# Fitting an antibody to a DUF4314 domain

The surface this antibody covers runs from the target's N-terminal tail, along a helix, to a pair of strands and their acidic loops. The target is a DUF4314 domain-containing protein from unclassified Eubacteriales, and the binder is an Fv, a pair of heavy and light variable domains. Every structure and binding effect here comes from computation, not experiment.

Target: MRFPSEKAVEALRKQYPVGARVELVHMDDQYSKLKPGDRGYVEHIDDAGGLHVRWDSGSGLALDFFEDSYRLVTAEELEAEKAQAEQTQEENEDEDELEL

Starting antibody: VH: EVKLHQSGAELVNPGASVKISCKAPGYTYEVNFIEWVKQRPGHGLEWIGEILVFAGIANYNEKFKDKATFTADTSSNTAYMQLSSLTSDDSAVYYCAKGSAKYWGQGTTVTVSS VL: DIELTQSPSSMYASLGERVTITCKASQDIYNKLNWFQQKPGKSPKTLIYHASNLMDGVPSRFSGSGSGQDYSLIISSLEFEDMGIYYCLQSVEVPLTFGGGTKLELK

Predicted complex (target, then binder):
């Protein structure tokens, strides 16, 4: 069975630490409901180089070291996400007040 | 869409070296493996090895470990293969590929003159 | 190294004919087998990944089957554009290895 080197797994763990925000770039899995652009948080990287992610969608699907592509969400993109989340929460709070 | 673009054809002298590039559109620090494949008439296709681009970490087919050297430029998301001590046996078309050879570059023809 | 043996090495077929190409592995490869087509002077084009999954944009007349050591590529109704050389590739262990190819020519 094809496995990454220990050096490659170590490099991956250094670049993608636990809690890092990641985005799916490419996956050839016709049964997965994940799509490019989906985001999650790194939970861990196993010894086979599999990236275990808590996806925003609720999926627990791990990404394959050799065949899947993913990236870190940038600091600028993180700020954009925070701004959008605050806007969405503000809208939800307004709806709840109207229902009261 | 995955598109791999390779550098142009090379005509080189025996004993020289040549360096082939493979550019994949993508993000800095994207997790990407680029694989290198040799094709010669009568010898089929041979996997030379692969490189993890963002880290510059290579894994070679034992057959090619003294022939090929892989490097990468993370900022341009570009992989390189250098072939050393060229002989007529190194005349071939060289492909880069991605995703366990699902996506292929256009190929780079290397011709070692006699 | 895992050896992949393709059959036939070459064949002639007529338009509309069903074509079957086989690939036998020297050991179990757990469906980690890809099929690709190569036309003269062109780069490879992957048709099938992981034994049976069709790549995006590949016509539905192509299909893959098999498991263990025995795999097949099937063209349900041959088209003129299907001429070329077909290869199998295993990715279950390094080095990745290729079949010897099957040249498909129009009768």
């Amino acid at each position: 069975m094809r496995f990454p080197s220990e050096k490659a797994v170590e490099a991956l763990r250094k670049q993608y630490p636990v809690g890092a925000r990641v985005e799916l770039v490419h996956m050839d899995d016709q049964y997965s409901k994940l799509k490019p652009g989906d985001r999650g948080y790194v939970e861990h990287i196993d010894d086979a180089g599999g990236l275990h992610v808590r996806w925003d969608s609720g999926s627990g699907l791990a990404l394959d070291f050799f065949e899947d592509s993913y990236r870190l969400v940038t600091a600028e993109e993180l700020e954009a996400e925070k701004a959008q989340a605050e806007q969405t929460q503000e809208e939800n709070e307004d709806e709840d007040e109207l229902e009261l | 869409e995955v598109k791999l673009h390779q550098s142009g054809a090379e005509l080189v002298n025996p004993g020289a070296s040549v360096k082939i590039s493979c550019k994949a559109p993508g993000y800095t620090y994207e997790v990407n493996f680029i694989e290198w494949v040799k094709q010669r008439p009568g010898h089929g296709l041979e996997w030379i090895g692969e490189i993890l681009v963002f880290a510059g970490i290579a894994n070679y087919n034992e057959k090619f470990k003294d022939k090929a050297t892989f490097t990468a430029d993370t900022s341009s998301n570009t992989a390189y293969m250098q072939l050393s001590s060229l002989t007529s046996d190194d005349s071939a078309v060289y492909y880069c590929a991605k995703g366990s050879a699902k996506y292929w570059g256009q190929g780079t023809t290397v011709t070692v003159s006699s | 190294d895992i050896e992949l043996t393709q059959s036939p090495s070459s064949m002639y077929a007529s338009l509309g004919e069903r074509v079957t190409i086989t690939c036998k592995a020297s050991q179990d490869i757990y469906n980690k087998l890809n099929w690709f087509q190569q036309k003269p002077g062109k780069s490879p084009k992957t048709l099938i990944y992981h034994a049976s999954n069709l790549m995006d944009g590949v016509p539905s007349r192509f299909s893959g089957s098999g498991s263990g050591q025995d795999y097949s590529l099937i063209i349900s109704s041959l088209e003129f554009e299907d001429m070329g050389i077909y290869y199998c590739l295993q990715s279950v262990e390094v080095p990745l290895t290729f079949g010897g190819g099957t040249k498909l020519e129009l009768k």

Numbering is sequential along each chain. Residues marked heavy or light are the antibody's, and the rest are the target's. Each candidate is built from and compared with the template, the best design so far.

## 1. Heavy Tyr29Leu, heavy Ser100Ala and light Val94Ser

Heavy Tyr29 touches Gln15 and Tyr16, heavy Ser100 hydrogen-bonds to Arg2 and Glu67, and light Val94 rests against Arg2. Do these edits make a worse binder?

No, predicted binding improves, and this becomes the template. Heavy Leu29 keeps the old contacts, heavy Ala100 lies against Glu67, and light Ser94 only grazes Arg2, which gains a hydrogen bond from the light Ser91 backbone. The lost serine bonds seem dispensable, though no edit can claim the credit alone.

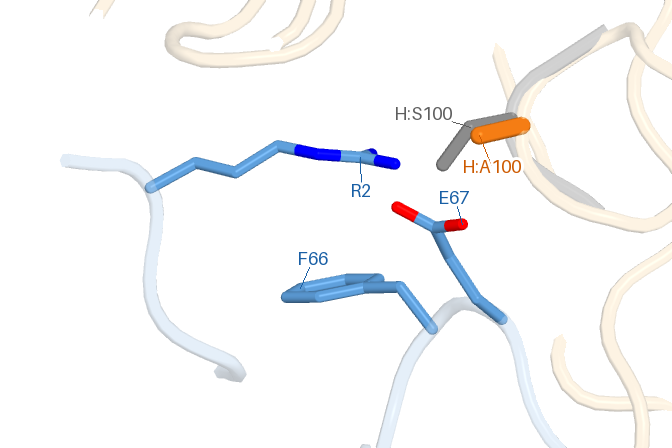
Heavy Ser100Ala beside Arg2, Phe66 and Glu67, with the old side chain gray, the new one orange and the target blue. Dashes in these pictures mark polar contacts in a single prediction; only those that persist from model to model count as bonds in the text.

## 2. Heavy Glu30Ile and Gly99Ala

Heavy Glu30 lies against Val25 and hydrogen-bonds to Ser69, while heavy Gly99 skims Phe66 and Glu67. What should we expect from these edits?

Probably weaker binding, so the template stays. Heavy Ile30 keeps the packing but cannot make the hydrogen bond, and heavy Ala99 presses on Glu67. Either the lost bond or crowding in CDR-H3 could be responsible.

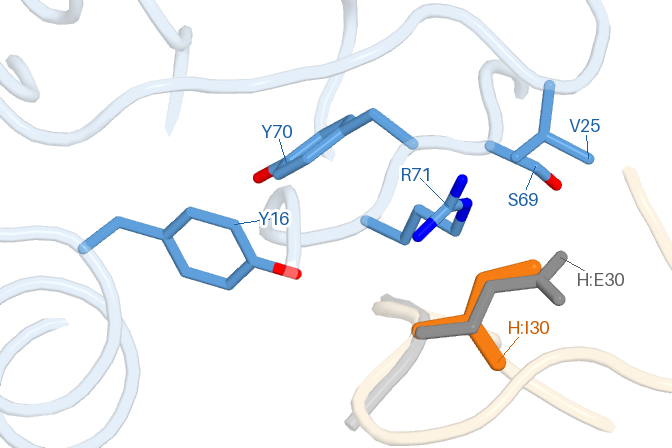
Heavy Glu30Ile near Val25 and Ser69.

## 3. Heavy Tyr27Phe, heavy Glu30Arg and light Glu93Gly

Heavy Tyr27 covers Val25 and Arg71, heavy Glu30 meets Val25 and Ser69, and light Glu93 brushes Met1 and Arg2. With only these differences, would binding stay the same?

No, it is predicted to fall sharply. Both heavy positions leave Val25, and heavy Val31 loses its backbone bond with Tyr70. Heavy Arg30 lands against Arg71, where like charges may help dislodge CDR-H1.

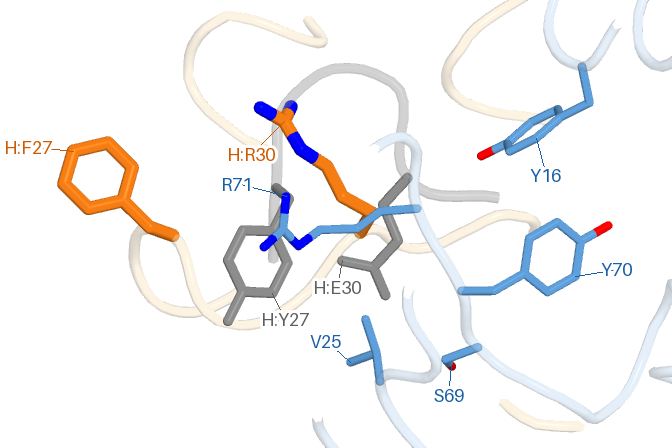
Heavy Glu30Arg and Tyr27Phe near Val25, Ser69 and Arg71.

## 4. Heavy Leu29Arg, heavy Lys102Arg and light Leu96Ala

Heavy Leu29 touches Gln15 and Tyr16, heavy Lys102 forms salt bridges with Asp28 and Glu67, and light Leu96 supports Arg2. Do the edits favor or disfavor the complex?

The prediction strongly disfavors it. Heavy Arg102 keeps the salt bridges, but heavy Arg29 loses the backbone bond to Tyr16 and light Ala96 falls short of Arg2. Preserving charge evidently cannot rescue this combination.

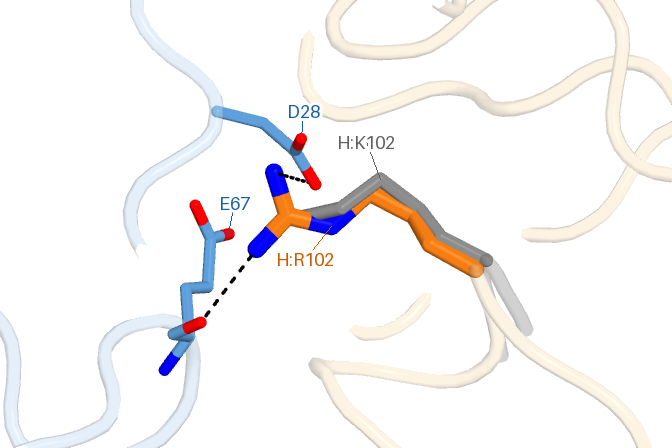
Heavy Lys102Arg with Asp28 and Glu67.

## 5. Heavy Ala100Pro and Lys102Ser

In CDR-H3, heavy Ala100 sits against Glu67 and heavy Lys102 bridges Asp28 and Glu67. Would these edits destabilize the complex?

Yes, probably severely. Heavy Ser102 makes no lasting contact, and heavy Pro100 scarcely reaches the target. Light Lys32 pairs with Glu67 instead, apparently too little to offset the lost lysine or proline's constraint on the loop.

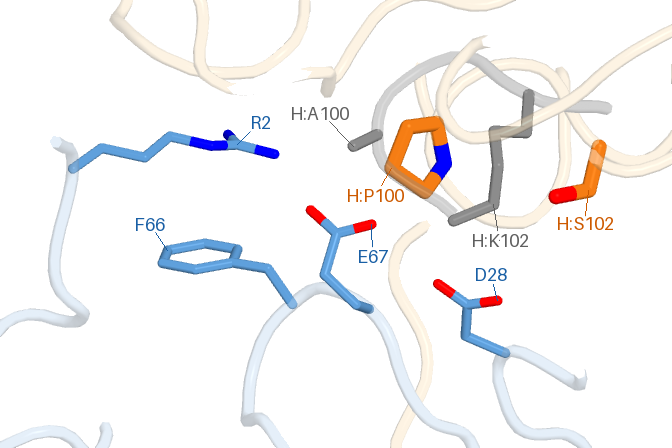
Heavy Ala100Pro and Lys102Ser near Asp28, Phe66 and Glu67.

## 6. Heavy Phe33Asp and light Ser91Thr

Heavy Phe33 lies against Phe65 and Phe66, and the light Ser91 backbone bonds to Arg2. Do these edits cost us any binding?

No, they bring a predicted gain and a new template. Heavy Asp33 and Glu35 form salt bridges with Arg2, while light Thr91 loses the backbone bond. Heavy Ala100 now meets Phe66 backbone to backbone, perhaps because removing the ring makes room.

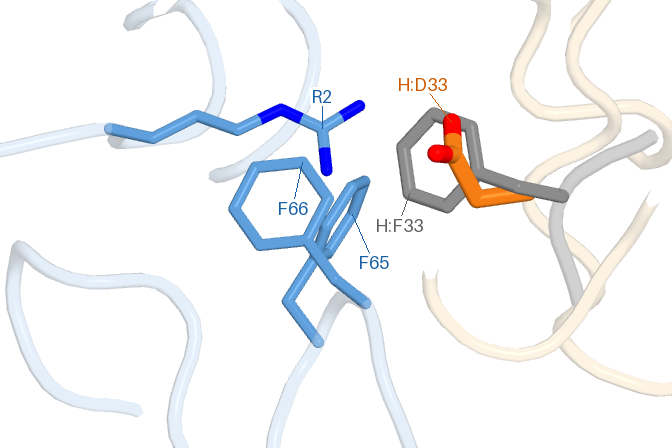
Heavy Phe33Asp among Arg2, Phe65 and Phe66.

## 7. Light Tyr49Lys and His50Asn

Light Tyr49, a framework residue, rests on Asp28 and bonds to its backbone, while light His50 hydrogen-bonds to Glu67. Is the edited antibody a worse binder?

Yes, far worse in the model. Light Lys49 gains a salt bridge with Asp28, but both hydrogen bonds disappear. An exposed charge pair may be a poor substitute for well-placed polar rings.

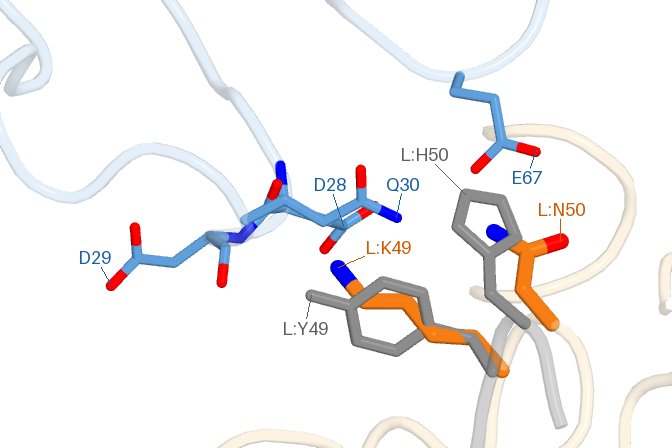
Light Tyr49Lys and His50Asn near Asp28 and Glu67.

## 8. Heavy Lys102Tyr and light Ser94Phe

Heavy Lys102 pairs with Asp28 and Glu67, and light Ser94 just reaches Arg2. What is the likely result of an aromatic ring at each?

Much weaker predicted binding. No reliable bound arrangement emerges, so the contacts offer no explanation. Lost charge and added bulk are both plausible causes.

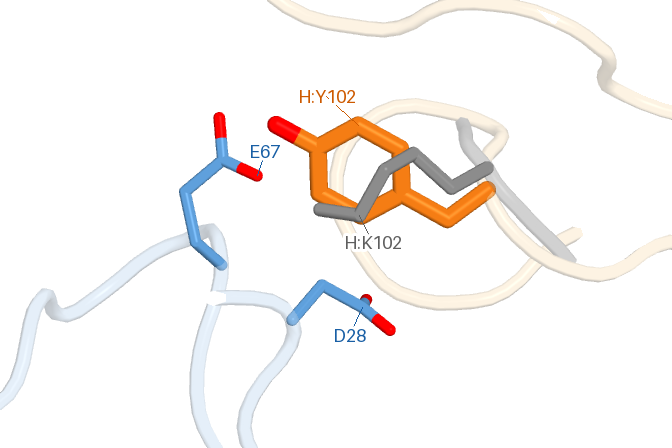
Heavy Lys102Tyr near Asp28 and Glu67, with the candidate overlaid on the template's pose.

## 9. Heavy Glu35Asp, heavy Ala100Ile and light Ser94Ala

Heavy Glu35 pairs with Arg2, heavy Ala100 nestles against Phe66 and Glu67, and light Ser94 grazes Arg2. Would binding be unchanged by these edits?

No, a steep drop is predicted. The shorter heavy Asp35 no longer reaches Arg2, and heavy Ile100 loses the backbone bond with Phe66. Reach may matter at the first position and compactness at the second.

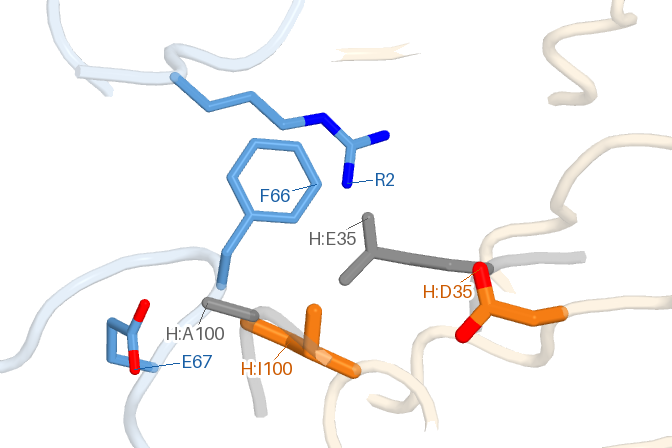
Heavy Ala100Ile and Glu35Asp near Arg2, Phe66 and Glu67.

## 10. Heavy Asp33Val

Heavy Asp33 forms a salt bridge with Arg2 and touches Phe65. Is complex formation helped or hindered by valine here?

Helped, the model says, and this becomes the template. Heavy Val33 keeps the Phe65 contact, and light Thr91 bonds to Arg2 through its backbone, though heavy Leu29 loses its bond to Tyr16. With heavy Glu35 and Glu50 already pairing with Arg2, a small nonpolar group probably suits this aromatic patch better than another acid.

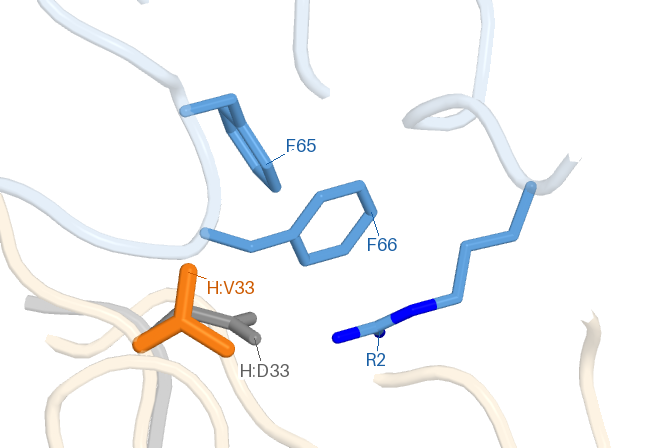
Heavy Asp33Val among Arg2, Phe65 and Phe66.

## 11. Heavy Val31Ser and light Tyr30Ser

Heavy Val31 sits among Leu12, Tyr16 and Tyr70, and light Tyr30 touches Met1. Would two serines destabilize the complex?

No, stability is expected to stay about level, and the template stands. Heavy Ser31 bonds to the Tyr70 backbone, heavy Glu30 switches its hydrogen bond from Ser69 to Tyr16, and light Ser30 lets go of Met1. The new polar contacts may offset the lost packing.

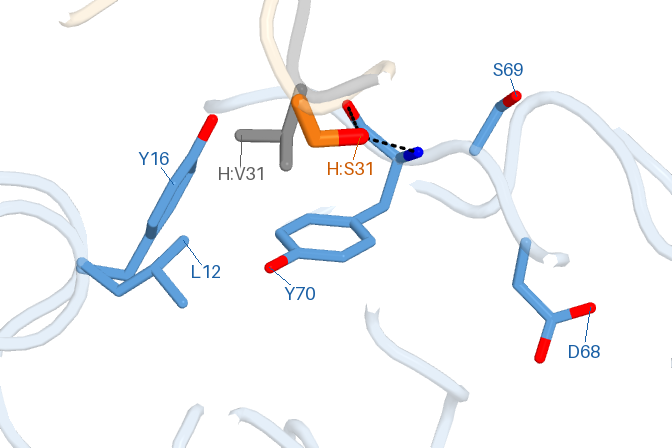
Heavy Val31Ser near Leu12, Tyr16 and Tyr70.

## 12. Heavy Lys98His and light Leu96Asp

Heavy Lys98 skims Ser69, and light Leu96 leans on Arg2. Do these edits carry a cost?

Yes, predicted binding weakens. Light Asp96 forms a salt bridge with Arg2, but heavy-chain contacts with Val25, His26 and Ser69 fade. Another acid may be redundant here, or heavy His98 may disturb its neighbors.

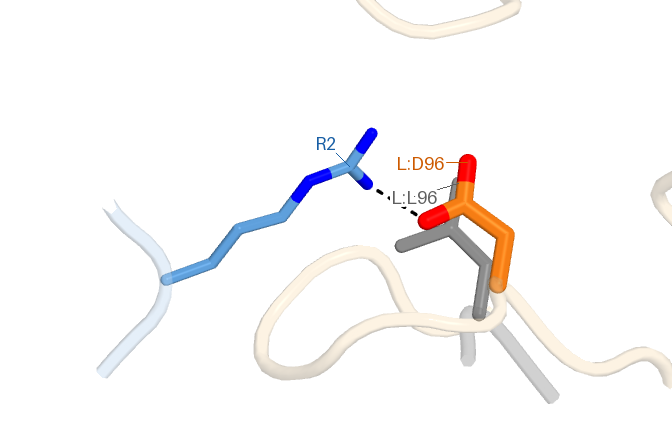
Light Leu96Asp beside Arg2.

## 13. Heavy Phe54Arg

Heavy Phe54, in CDR-H2, covers Ala11, Leu12 and Gln15 on the helix. Does arginine make a worse binder?

Yes, according to the prediction. Heavy Arg54 finds hydrogen bonds with Gln15, Tyr16 and Tyr70 but abandons Ala11 and Leu12. This lone edit suggests that covering the helix's nonpolar face is worth more than those bonds.

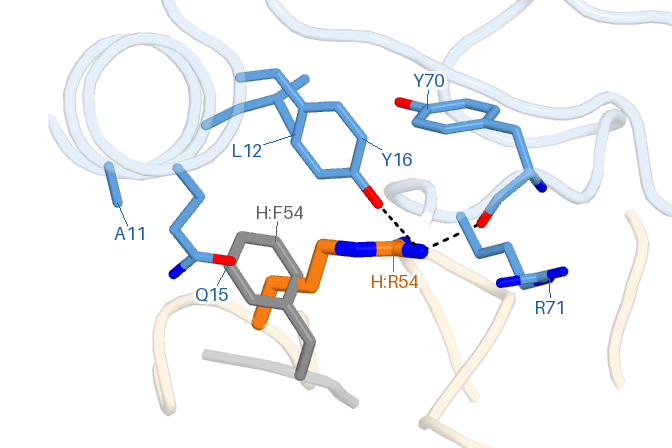
Heavy Phe54Arg near Ala11, Leu12, Gln15, Tyr16 and Tyr70.

## 14. Light Tyr30Met

Light Tyr30, in CDR-L1, rests against Met1. What should methionine do here?

Probably very little to binding, so the template stays. Light Met30 keeps the contact. Together with the earlier serine, this suggests a tolerant position.

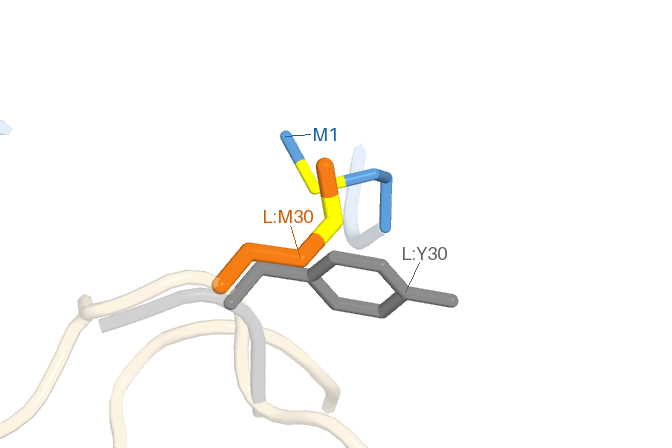
Light Tyr30Met beside Met1.

## 15. Heavy Leu52Ile, heavy Gly99Gln and light Asn53Tyr

Heavy Leu52 touches Ala8 and Phe65, heavy Gly99 skims Phe66 and Glu67, and light Asn53 hydrogen-bonds to Gln30. Would binding hold steady through these edits?

No, it is predicted to decline greatly. Heavy Gln99 bonds to His26 and Glu67, but heavy Ile52 leaves Ala8, and light Tyr53 trades its hydrogen bond for packing with Gln30 and Tyr31. Crowding at heavy 99 is again possible but unproven.

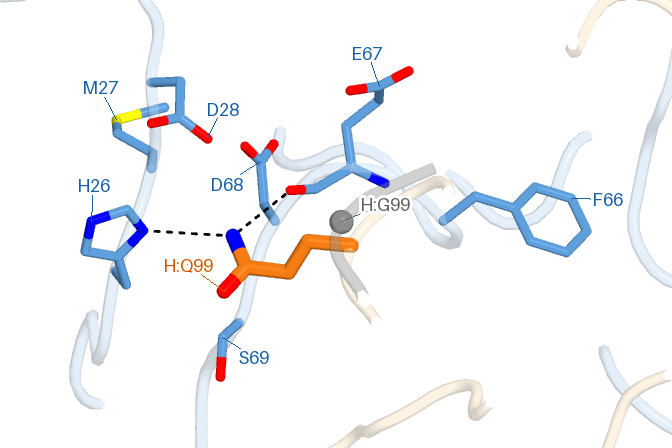
Heavy Gly99Gln near His26, Phe66 and Glu67.

## 16. Light Glu93Gln

Light Glu93, in CDR-L3, brushes Met1 and Arg2. Is the complex favored or disfavored by removing its charge?

Neither, as modelled, and the template is kept. Light Gln93 also only grazes Arg2, so the charge seems to contribute little.

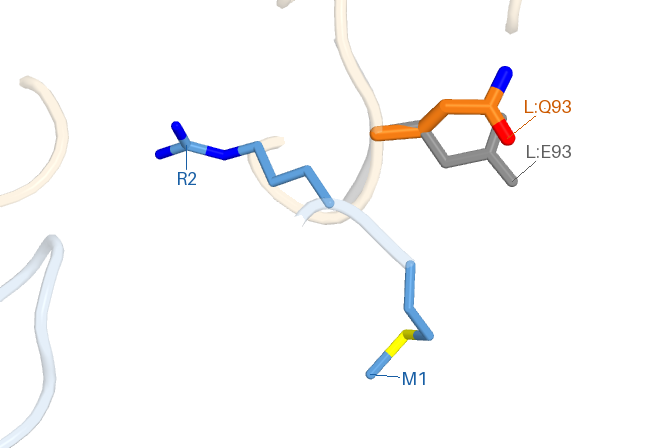
Light Glu93Gln near Met1 and Arg2.

## What this target wants

The best design is candidate 10, predicted to bind far better than the start, with a confidently modelled interface. It carries heavy Tyr29Leu, Phe33Val and Ser100Ala, plus light Ser91Thr and Val94Ser.

Final antibody: VH: EVKLHQSGAELVNPGASVKISCKAPGYTLEVNVIEWVKQRPGHGLEWIGEILVFAGIANYNEKFKDKATFTADTSSNTAYMQLSSLTSDDSAVYYCAKGAAKYWGQGTTVTVSS VL: DIELTQSPSSMYASLGERVTITCKASQDIYNKLNWFQQKPGKSPKTLIYHASNLMDGVPSRFSGSGSGQDYSLIISSLEFEDMGIYYCLQTVESPLTFGGGTKLELK

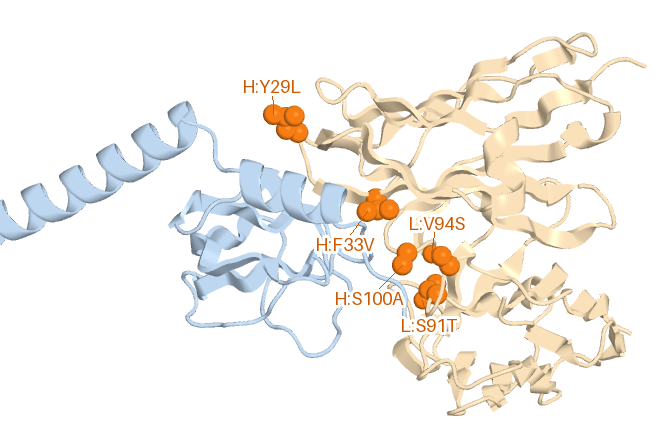
The final complex, with the target pale blue, the antibody pale orange and side chains that differ from the start as orange spheres.

The predictions favor nonpolar cover for the helix and aromatic patch: phenylalanine at heavy 54 over Ala11 and Leu12, and a compact valine at heavy 33 against Phe65. Single edits support both choices.

The remaining preferences come from combined edits and are less certain. Arg2 is best served by long acids at heavy 35 and 50, with light Leu96 alongside. Asp28 and Glu67 suit heavy Lys102 and the hydrogen bonds of light Tyr49 and His50. Small residues at heavy 99 and 100 appear to let CDR-H3 approach Phe66, while heavy Tyr27 and Glu30 hold the strands. Light 30 and 93 look forgiving.

The predictions discourage bulk at heavy 99 and 100, positive charge beside Arg71, and giving up close packing just to add a salt bridge or hydrogen bond.